Designing a minibinder for a ParB-like nuclease domain protein

The target is a ParB-like nuclease domain-containing protein from Melghirimyces, and the sequence used here may cover just one domain. The site combines a short helical stretch with neighbouring strands and loops.

Target sequence: MSLKLVETERIRLHEQHEAERLEKTCQQIQKDGILWNPIIGMELSNGECMVLDGAHRYASLVRLGCQRIPVQVVHPMAVTVGAWDHVVKMGKWMKELHMDPECSWVGRKREDIYQIEWKTAEGTQGCFGPSGDHPSMKEQLEVWHRLVRTYSEAGPVRRVRGEHVSLLREAVLFRHPVLQLSDLTRLVETGNVLPAGVTRVTVQGRLVNLGIPLEWLQKEKPVESMWKAQCREWEQKVFS

The starting binder has 79 residues and meets the site mainly through its second and third helices.

Starting sequence: MSEEEEEEEEKAREILEELFERALDYYKKYGGSSSSSRRALIRFLFDVYDKYIDKGSESLYPIFATLLFKFHFKIDKFS

Computed backbone of the complex, before any changes:
């Protein structure tokens, strides 16, 4: 059975969530009285559940007082991890990062650290990342978070996939690194998260449009029999 | 855009291009692979832009930033 009610304290996020998107998501769930799609997660080696998709929906349900979260638990073989590219407008936000002694905009691409490739409309390109020869994982993540936070607070961020993006003169493209699924789970198991919107997770066999009543999720007592009966009904609908 | 604004932008572009060419030459001669030298030079470039070139025009900053990215690309080839 892939669909489970998972206690919030056993759920881990792999990315930060965005305050405005969280607020919108929370308002929509409350207005509908329904969670249309379950959270998508996978089991970690310690028995906890890592969210693959639905970070804002998860955070919304927690805010709405839900102690148990409906999660579709998927097998790792159903999961593909990619990355988003971000296109942003050049601006004064860049000065802070260029002046930061912990940040580097130059150097060769390295396979042993997390770096963010940058590219301009004229075809100029390089790597942004931590300074130094042997940055710790924490230093790598801090610099990565600093980049994304800084340009995200400065203006709109356009998420794109692939290299066939036409850039305006005033734009810069940031290509976020693609992680292996095992790298992602290791980051989460050690208490880390990625910046919002850099990882793109594709999952085979997603359950959609289930229509899970919010009031069921807000109850303090388990609704095990009703949940099990509803799961059987949803499974019959999906397979019939 | 007025003809006066286009002329001022072209002058600013020429000044910035010359500034970055001189910065690159300086880096080739004295900077080497030193990150502190590179950072000091970039600070100087920002200071020049902020003090003498920035007139609040939205069109000038992308010119400066494009040249700064080109500068990074060029110094990376010499490292």
């Amino acid at each position: 059975m892939s669909l489970k009610l998972v206690e919030t304290e056993r759920i881990r996020l792999h990315e930060q969530h965005e305050a405005e998107r969280l607020e919108k998501t929370c308002q929509q769930i409350q207005k509908d009285g329904i969670l249309w799609n379950p959270i998508i997660g996978m089991e970690l080696s310690n028995g906890e559940c890592m969210v693959l998709d639905g970070a804002h929906r998860y955070a919304s349900l927690v805010r709405l007082g839900c102690q148990r979260i409906p999660v579709q638990v998927v097998h790792p073989m159903a999961v593909t991890v990619g990355a988003w590219d971000h296109v942003v407008k050049m601006g004064k936000w860049m000065k802070e990062l260029h002046m930061d002694p912990e940040c580097s905009w130059v150097g060769r691409k390295r396979e042993d650290i997390y770096q963010i490739e940058w590219k301009t409309a004229e075809g100029t390109q390089g790597c942004f990342g931590p300074s130094g020869d042997h940055p710790s994982m924490k230093e790598q993540l801090e610099v990565w978070h600093r980049l994304v936070r800084t340009y995200s607070e400065a203006g709109p961020v356009r998420r794109v996939r692939g290299e066939h993006v036409s850039l305006l003169r005033e734009a810069v493209l940031f290509r976020h690194p693609v992680l292996q699924l095992s790298d992602l789970t290791r980051l989460v198991e050690t208490g880390n998260v990625l910046p919002a919107g850099v990882t793109r997770v594709t999952v085979q066999g997603r359950l959609v449009n289930l229509g899970i009543p919010l009031e069921w999720l807000q109850k303090e007592k388990p609704v095990e029999s009703m949940w099990k009966a509803q799961c059987r009904e949803w499974e019959q609908k999906v397979f019939s | 855009m007025s003809e006066e604004e286009e002329e001022e932008e072209e002058k600013a572009r020429e000044i910035l291009e010359e500034l970055f060419e001189r910065a690159l030459d300086y880096y080739k001669k004295y900077g080497g692979s030193s990150s502190s030298s590179r950072r000091a030079l970039i600070r100087f470039l920002f200071d020049v832009y902020d003090k003498y070139i920035d007139k609040g025009s939205e069109s000038l900053y992308p010119i400066f930033a494009t040249l700064l990215f080109k500068f990074h690309f060029k110094i990376d080839k010499f490292s």

Nothing has been tested at the bench: all structures and effects on binding are computed. Each candidate makes replacements in the incumbent, the best design so far, and is compared with it.

What does R39K/H72L/F73Y do to the starting design? Prediction: the modelled interface deteriorates. Binder Lys39 adds hydrogen bonds to the target backbone, and Tyr73 touches target Thr124 as phenylalanine did. Leu72, however, gives up histidine's hydrogen bond to target His98 and its contact with Trp118. That is a plausible cause, though these replacements arrive together.

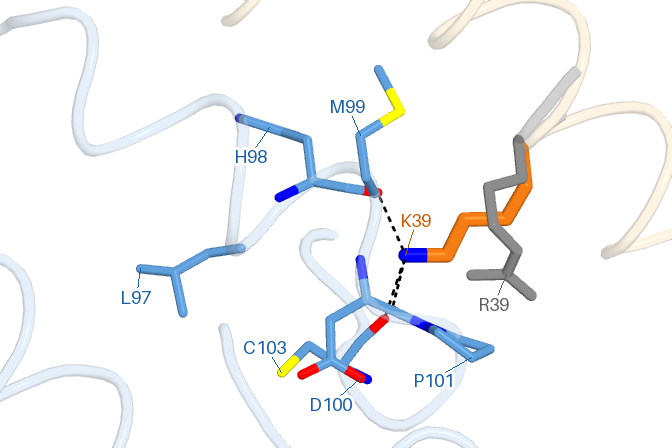
R39K near target His98, Asp100, Pro101 and Cys103, with the old side chain gray, the new one orange and target residues blue. In every panel, a dashed line is a polar contact in that particular model; the text follows the consensus of the predictions, so the two can differ.

How does F46L/A65D/F69Y fare? Prediction: a large loss, with no reliable binding arrangement. In the incumbent, binder Phe46 lies against target Lys95, His98 and Met99, Ala65 against Met90 and Met94, and Phe69 in a hydrophobic patch that includes Trp105 and Trp118. Putting a charge and a hydroxyl into those last two greasy settings is probably costly, but the blame cannot be apportioned.

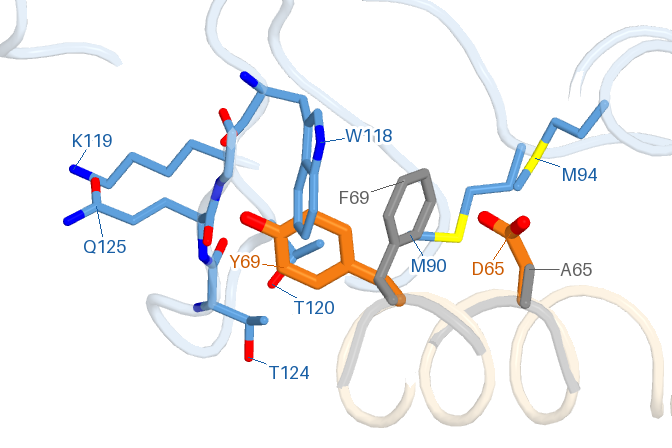
F69Y and A65D overlaid on the earlier pose, near target Met90, Met94, Trp118 and Thr120.

What about R43M/L68P/D76P? Prediction: strongly disfavored by the calculation, which cannot place the binder with confidence. Originally, binder Arg43 rests on target Met99, Leu68 touches His98, and Asp76 hydrogen-bonds to the backbone of Gly107. Proline lacks the backbone hydrogen that helices use for bonding, so the prolines may distort the third helix.

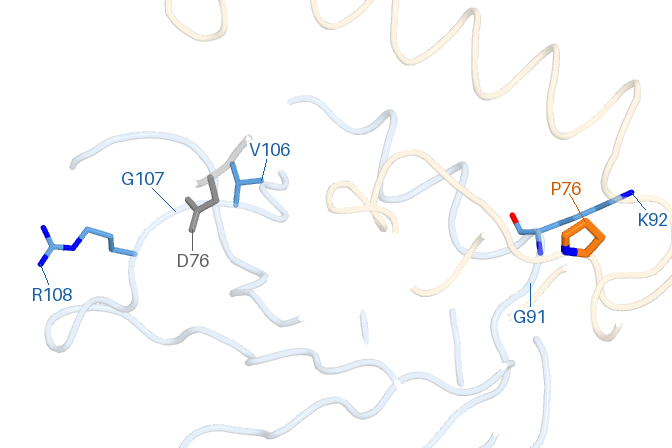
D76P overlaid on the earlier pose, near target Val106, Gly107 and Arg108.

What follows from F46E/D54W/F73Q? Prediction: the predicted effect is negative. Binder Glu46 keeps contact with target Lys95 but leaves His98 and Met99, which the ring had covered. Trp54 gives up aspartate's salt bridge to target Lys92 and finds no stable partner, while Gln73 still meets Thr124. Either the lost nonpolar cover or the lost charge pair could contribute.

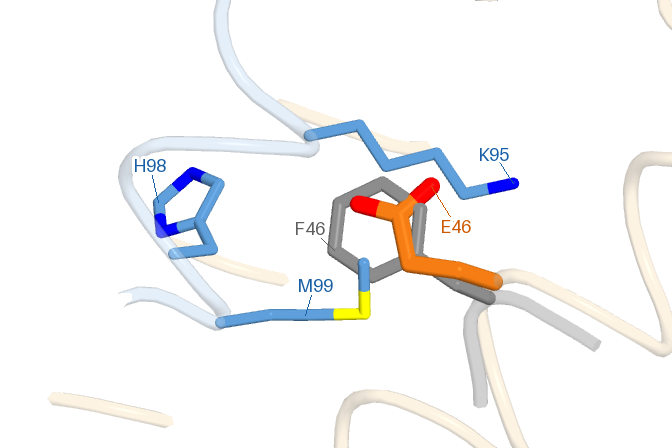
F46E beside target Lys95, His98 and Met99.

How does H72I behave on its own? Prediction: predicted binding is sharply reduced. Like leucine earlier, binder Ile72 retains target Trp105 and Val106 but loses Trp118 and the hydrogen bond to His98. Here the effect is isolated. Histidine's flat, polar ring appears to supply a fit and a hydrogen bond that aliphatic side chains cannot.

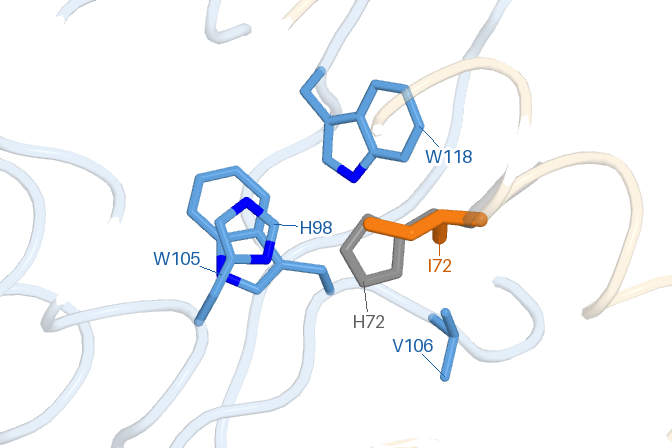
H72I among target His98, Trp105, Val106 and Trp118.

What happens with S35E? Prediction: a predicted gain, and this candidate becomes the incumbent. Neither serine nor glutamate makes a lasting target contact here. Nearby, binder Arg39 gains hydrogen bonds to target Ser131 and the backbone of Pro101 and Cys103, while binder Ile42 and Tyr61 lose some contacts. The benefit may be indirect, through the positioning of Arg39.

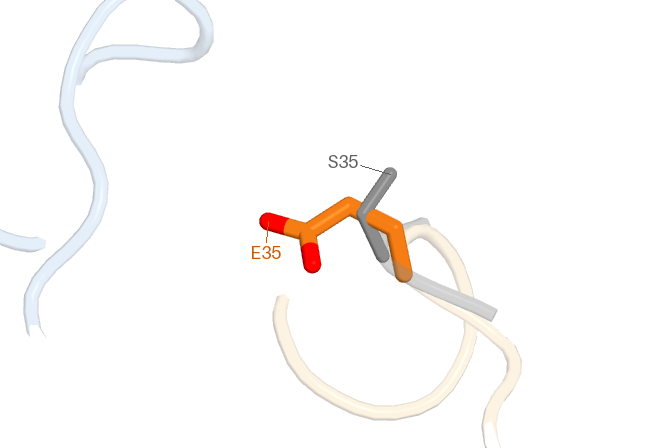
S35E, with no target residue near enough to draw.

Does D50E change anything? Prediction: the calculation disfavors it. Binder Glu50 preserves aspartate's salt bridge to target Lys95 and also lies against that side chain. Elsewhere, binder Ile42 regains target Met99 and binder Arg38 loses Val106. These contacts do not clearly explain the result, but keeping a charge pair evidently does not make two acids interchangeable.

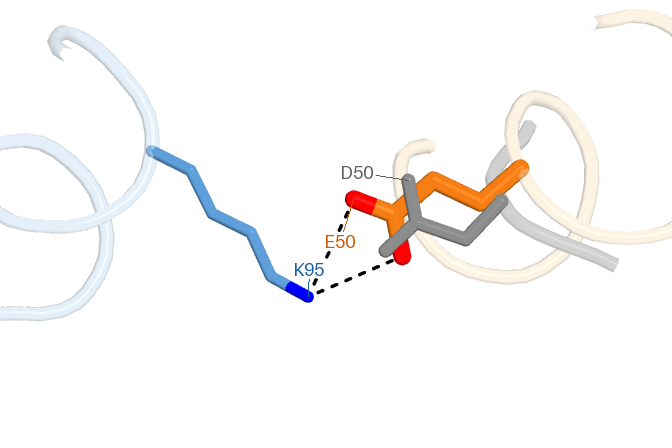
D50E beside target Lys95.

Where does R38I/I42V/A65L lead? Prediction: the modelled interface improves, giving a new incumbent. Binder Leu65 keeps alanine's contacts with target Met90 and Met94 and extends to Gly91. Val42 settles against target His98, whereas Ile38 only grazes Val106. Binder Glu35 now hydrogen-bonds to the backbone of target Gly132, although Arg39 sheds some hydrogen bonds. Fuller nonpolar packing at position 65 is an attractive explanation, but it is not tested separately.

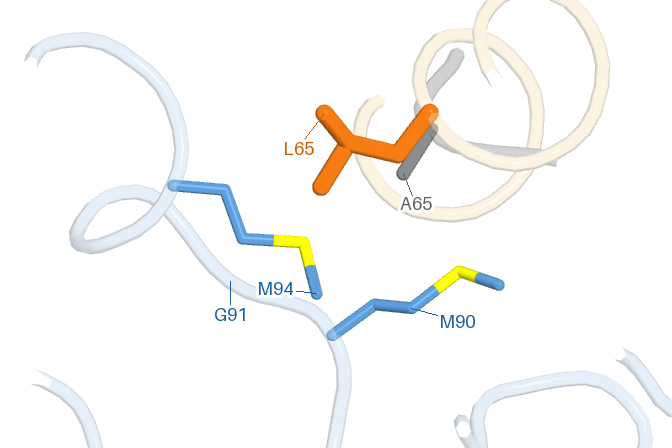
A65L beside target Met90, Gly91 and Met94.

What is the effect of F69L? Prediction: a large predicted loss. Binder Leu69 still reaches target Met94, Trp105, Trp118 and Thr120, but no longer Met90 or Val172. Being hydrophobic seems insufficient: the broader phenyl ring probably spans this patch in a way that leucine cannot.

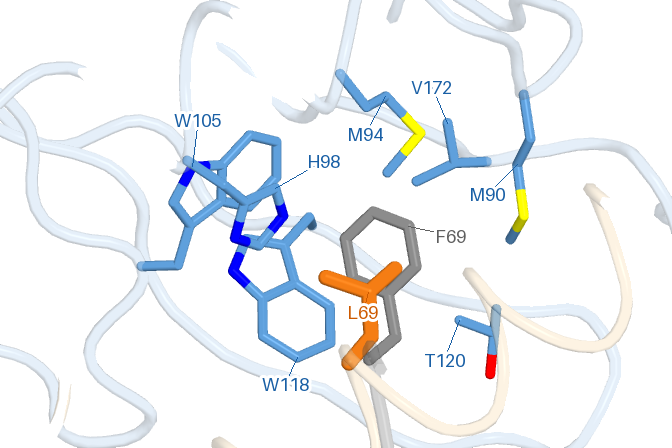
F69L among target Met90, Met94, Trp105, Trp118, Thr120 and Val172.

And S2T? Prediction: predicted binding is essentially unchanged, and the incumbent stays. This position lies in a loop at the binder's amino terminus, where neither side chain engages the target consistently. An extra methyl group there presumably has little to act on.

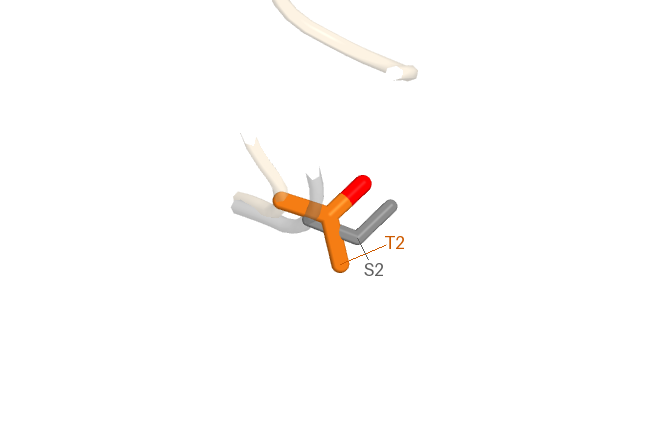
S2T, with no target residue within drawing range.

What does T66R bring? Prediction: the predicted effect is about neutral, so it is not kept. On the third helix, binder Thr66 merely touches target Glu122. Arginine forms a salt bridge with it and reaches Met90 and Arg169, but also puts its positive charge close to that of Arg169. Attraction and repulsion may roughly cancel.

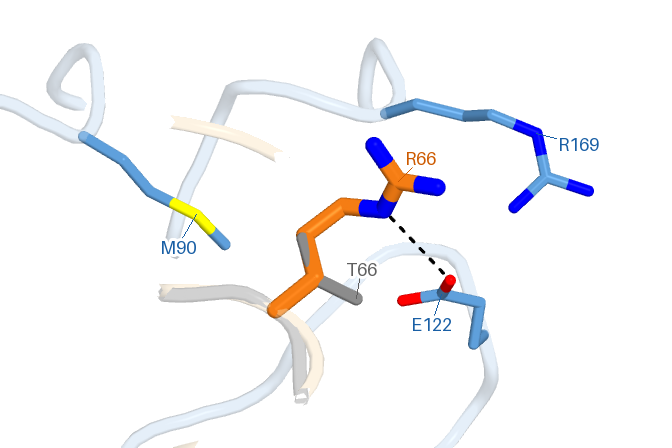
T66R near target Met90, Glu122 and Arg169.

How does the calculation treat L68R? Prediction: the effect is strongly negative, and no dependable complex emerges. Binder Leu68 sits against target His98, on a helix that also carries Lys95. A long, charged side chain may be difficult to bury here, and the neighbouring lysine could repel it.

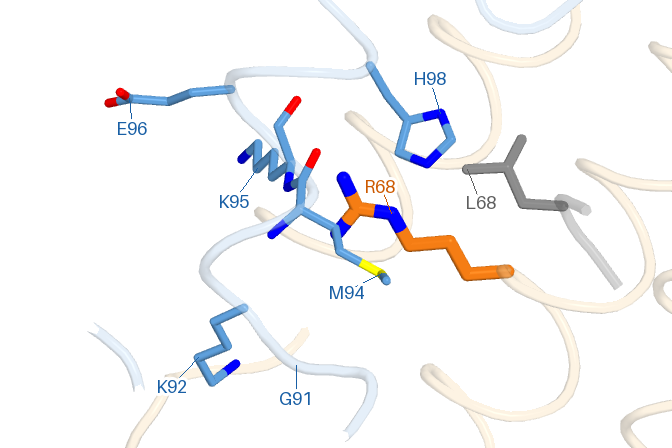
L68R overlaid on the earlier pose, near target Met94, Lys95 and His98.

What comes of P62I/I63T/T66R? Prediction: favored by the calculation, and it takes over as incumbent. Binder Ile62 touches target Glu170 as proline did, and position 63 still has no regular target contact. Arg66 again pairs with target Glu122 close to Arg169, and binder Glu58 gains a salt bridge to target Lys89. Since T66R alone was neutral, the gain seems to need at least one of its companions. Removing proline may let the third helix sit better.

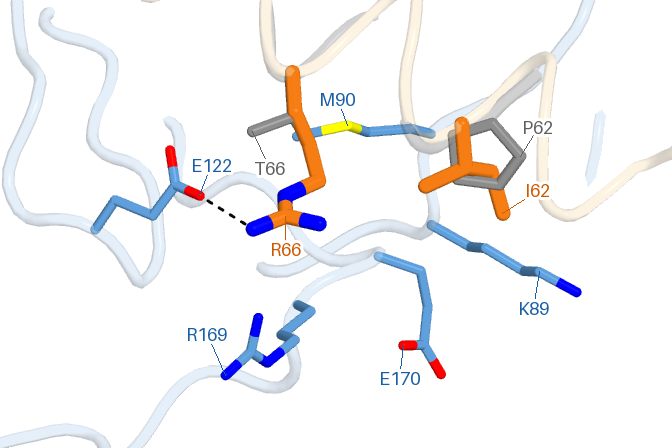
T66R and P62I near target Lys89, Met90, Glu122, Arg169 and Glu170.

How does R39V/E58Y/Y61L compare? Prediction: the modelled interface deteriorates severely, leaving the binder's position uncertain. In the incumbent, binder Arg39 hydrogen-bonds to target Ser131 and the backbone of Pro101, Glu58 pairs with Lys89, and Tyr61 covers Gly91 and Lys92. Valine cannot supply those side-chain hydrogen bonds, tyrosine lacks the charge, and leucine offers less surface. Any of these could matter.

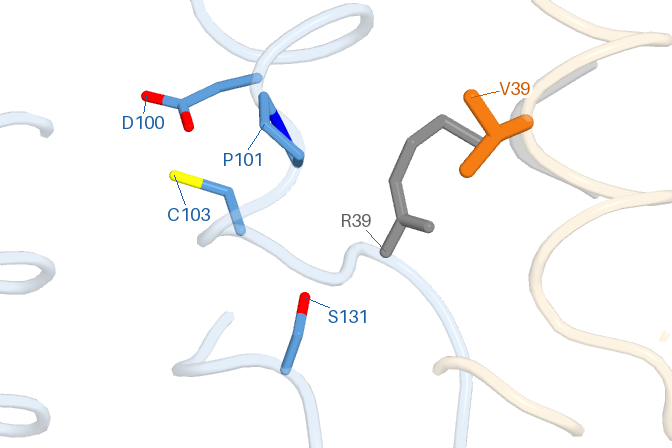
R39V overlaid on the earlier pose, near target Asp100, Pro101, Cys103 and Ser131.

What results from R43V/Y61W/S79D? Prediction: predicted binding is greatly reduced. Yet binder Val43 still meets target Met99, Trp61 still covers Gly91 and Lys92, and the terminal Asp79 gains a backbone hydrogen bond to target Arg108, which serine only brushed. The contacts leave this outcome unexplained.

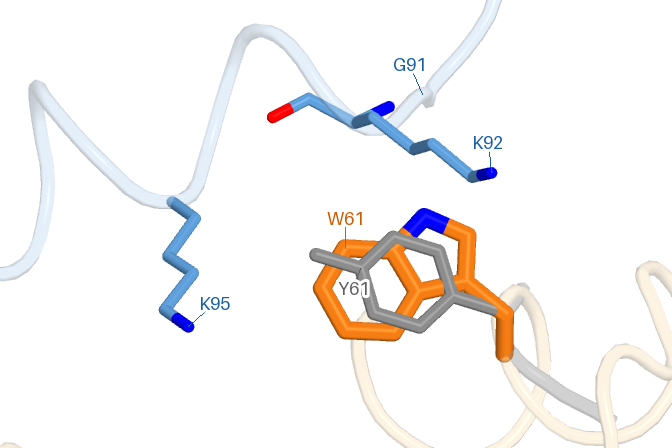
Y61W near target Gly91, Lys92 and Lys95.

The best design overall carries S35E/R38I/I42V/P62I/I63T/A65L/T66R. Its predicted binding is far better than the starting design's, and its interface is modelled with confidence.

Final sequence: MSEEEEEEEEKAREILEELFERALDYYKKYGGSSESSIRALVRFLFDVYDKYIDKGSESLYITFLRLLFKFHFKIDKFS

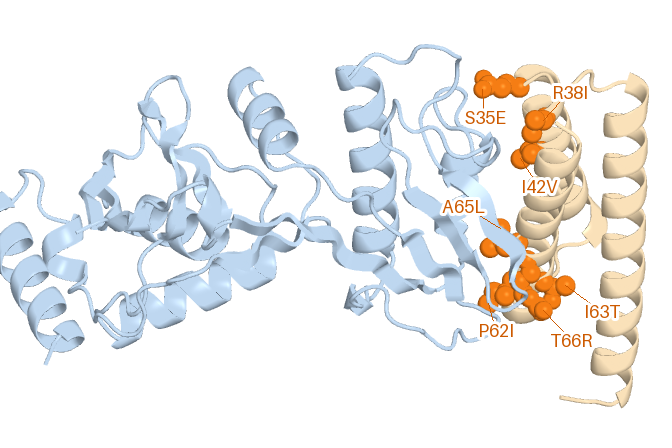
The final complex, with the target pale blue, the binder pale orange and side chains that differ from the start shown as orange spheres.

The predictions favor a binder whose third helix fills the target's hydrophobic patch around Met90, Met94, Trp105 and Trp118. The clearest preferences, each tested alone, are for binder Phe69 to span that patch, His72 to hydrogen-bond with target His98, and Leu68 to lie against the same histidine. Binder Leu65 and Phe46 add nonpolar cover, though their support comes from combined replacements.

Around this core, the calculation favors binder Glu35 near Arg39, which bonds to the target's loops, and aspartate over glutamate at position 50, opposite target Lys95. The best model also pairs binder Glu58 with target Lys89 and binder Arg66 with target Glu122, although Arg66 brings no predicted gain alone. The predictions argue against leucine at binder position 69, aliphatic side chains at 72 and arginine at 68, and more tentatively against prolines within the third helix or acids facing the target's methionines.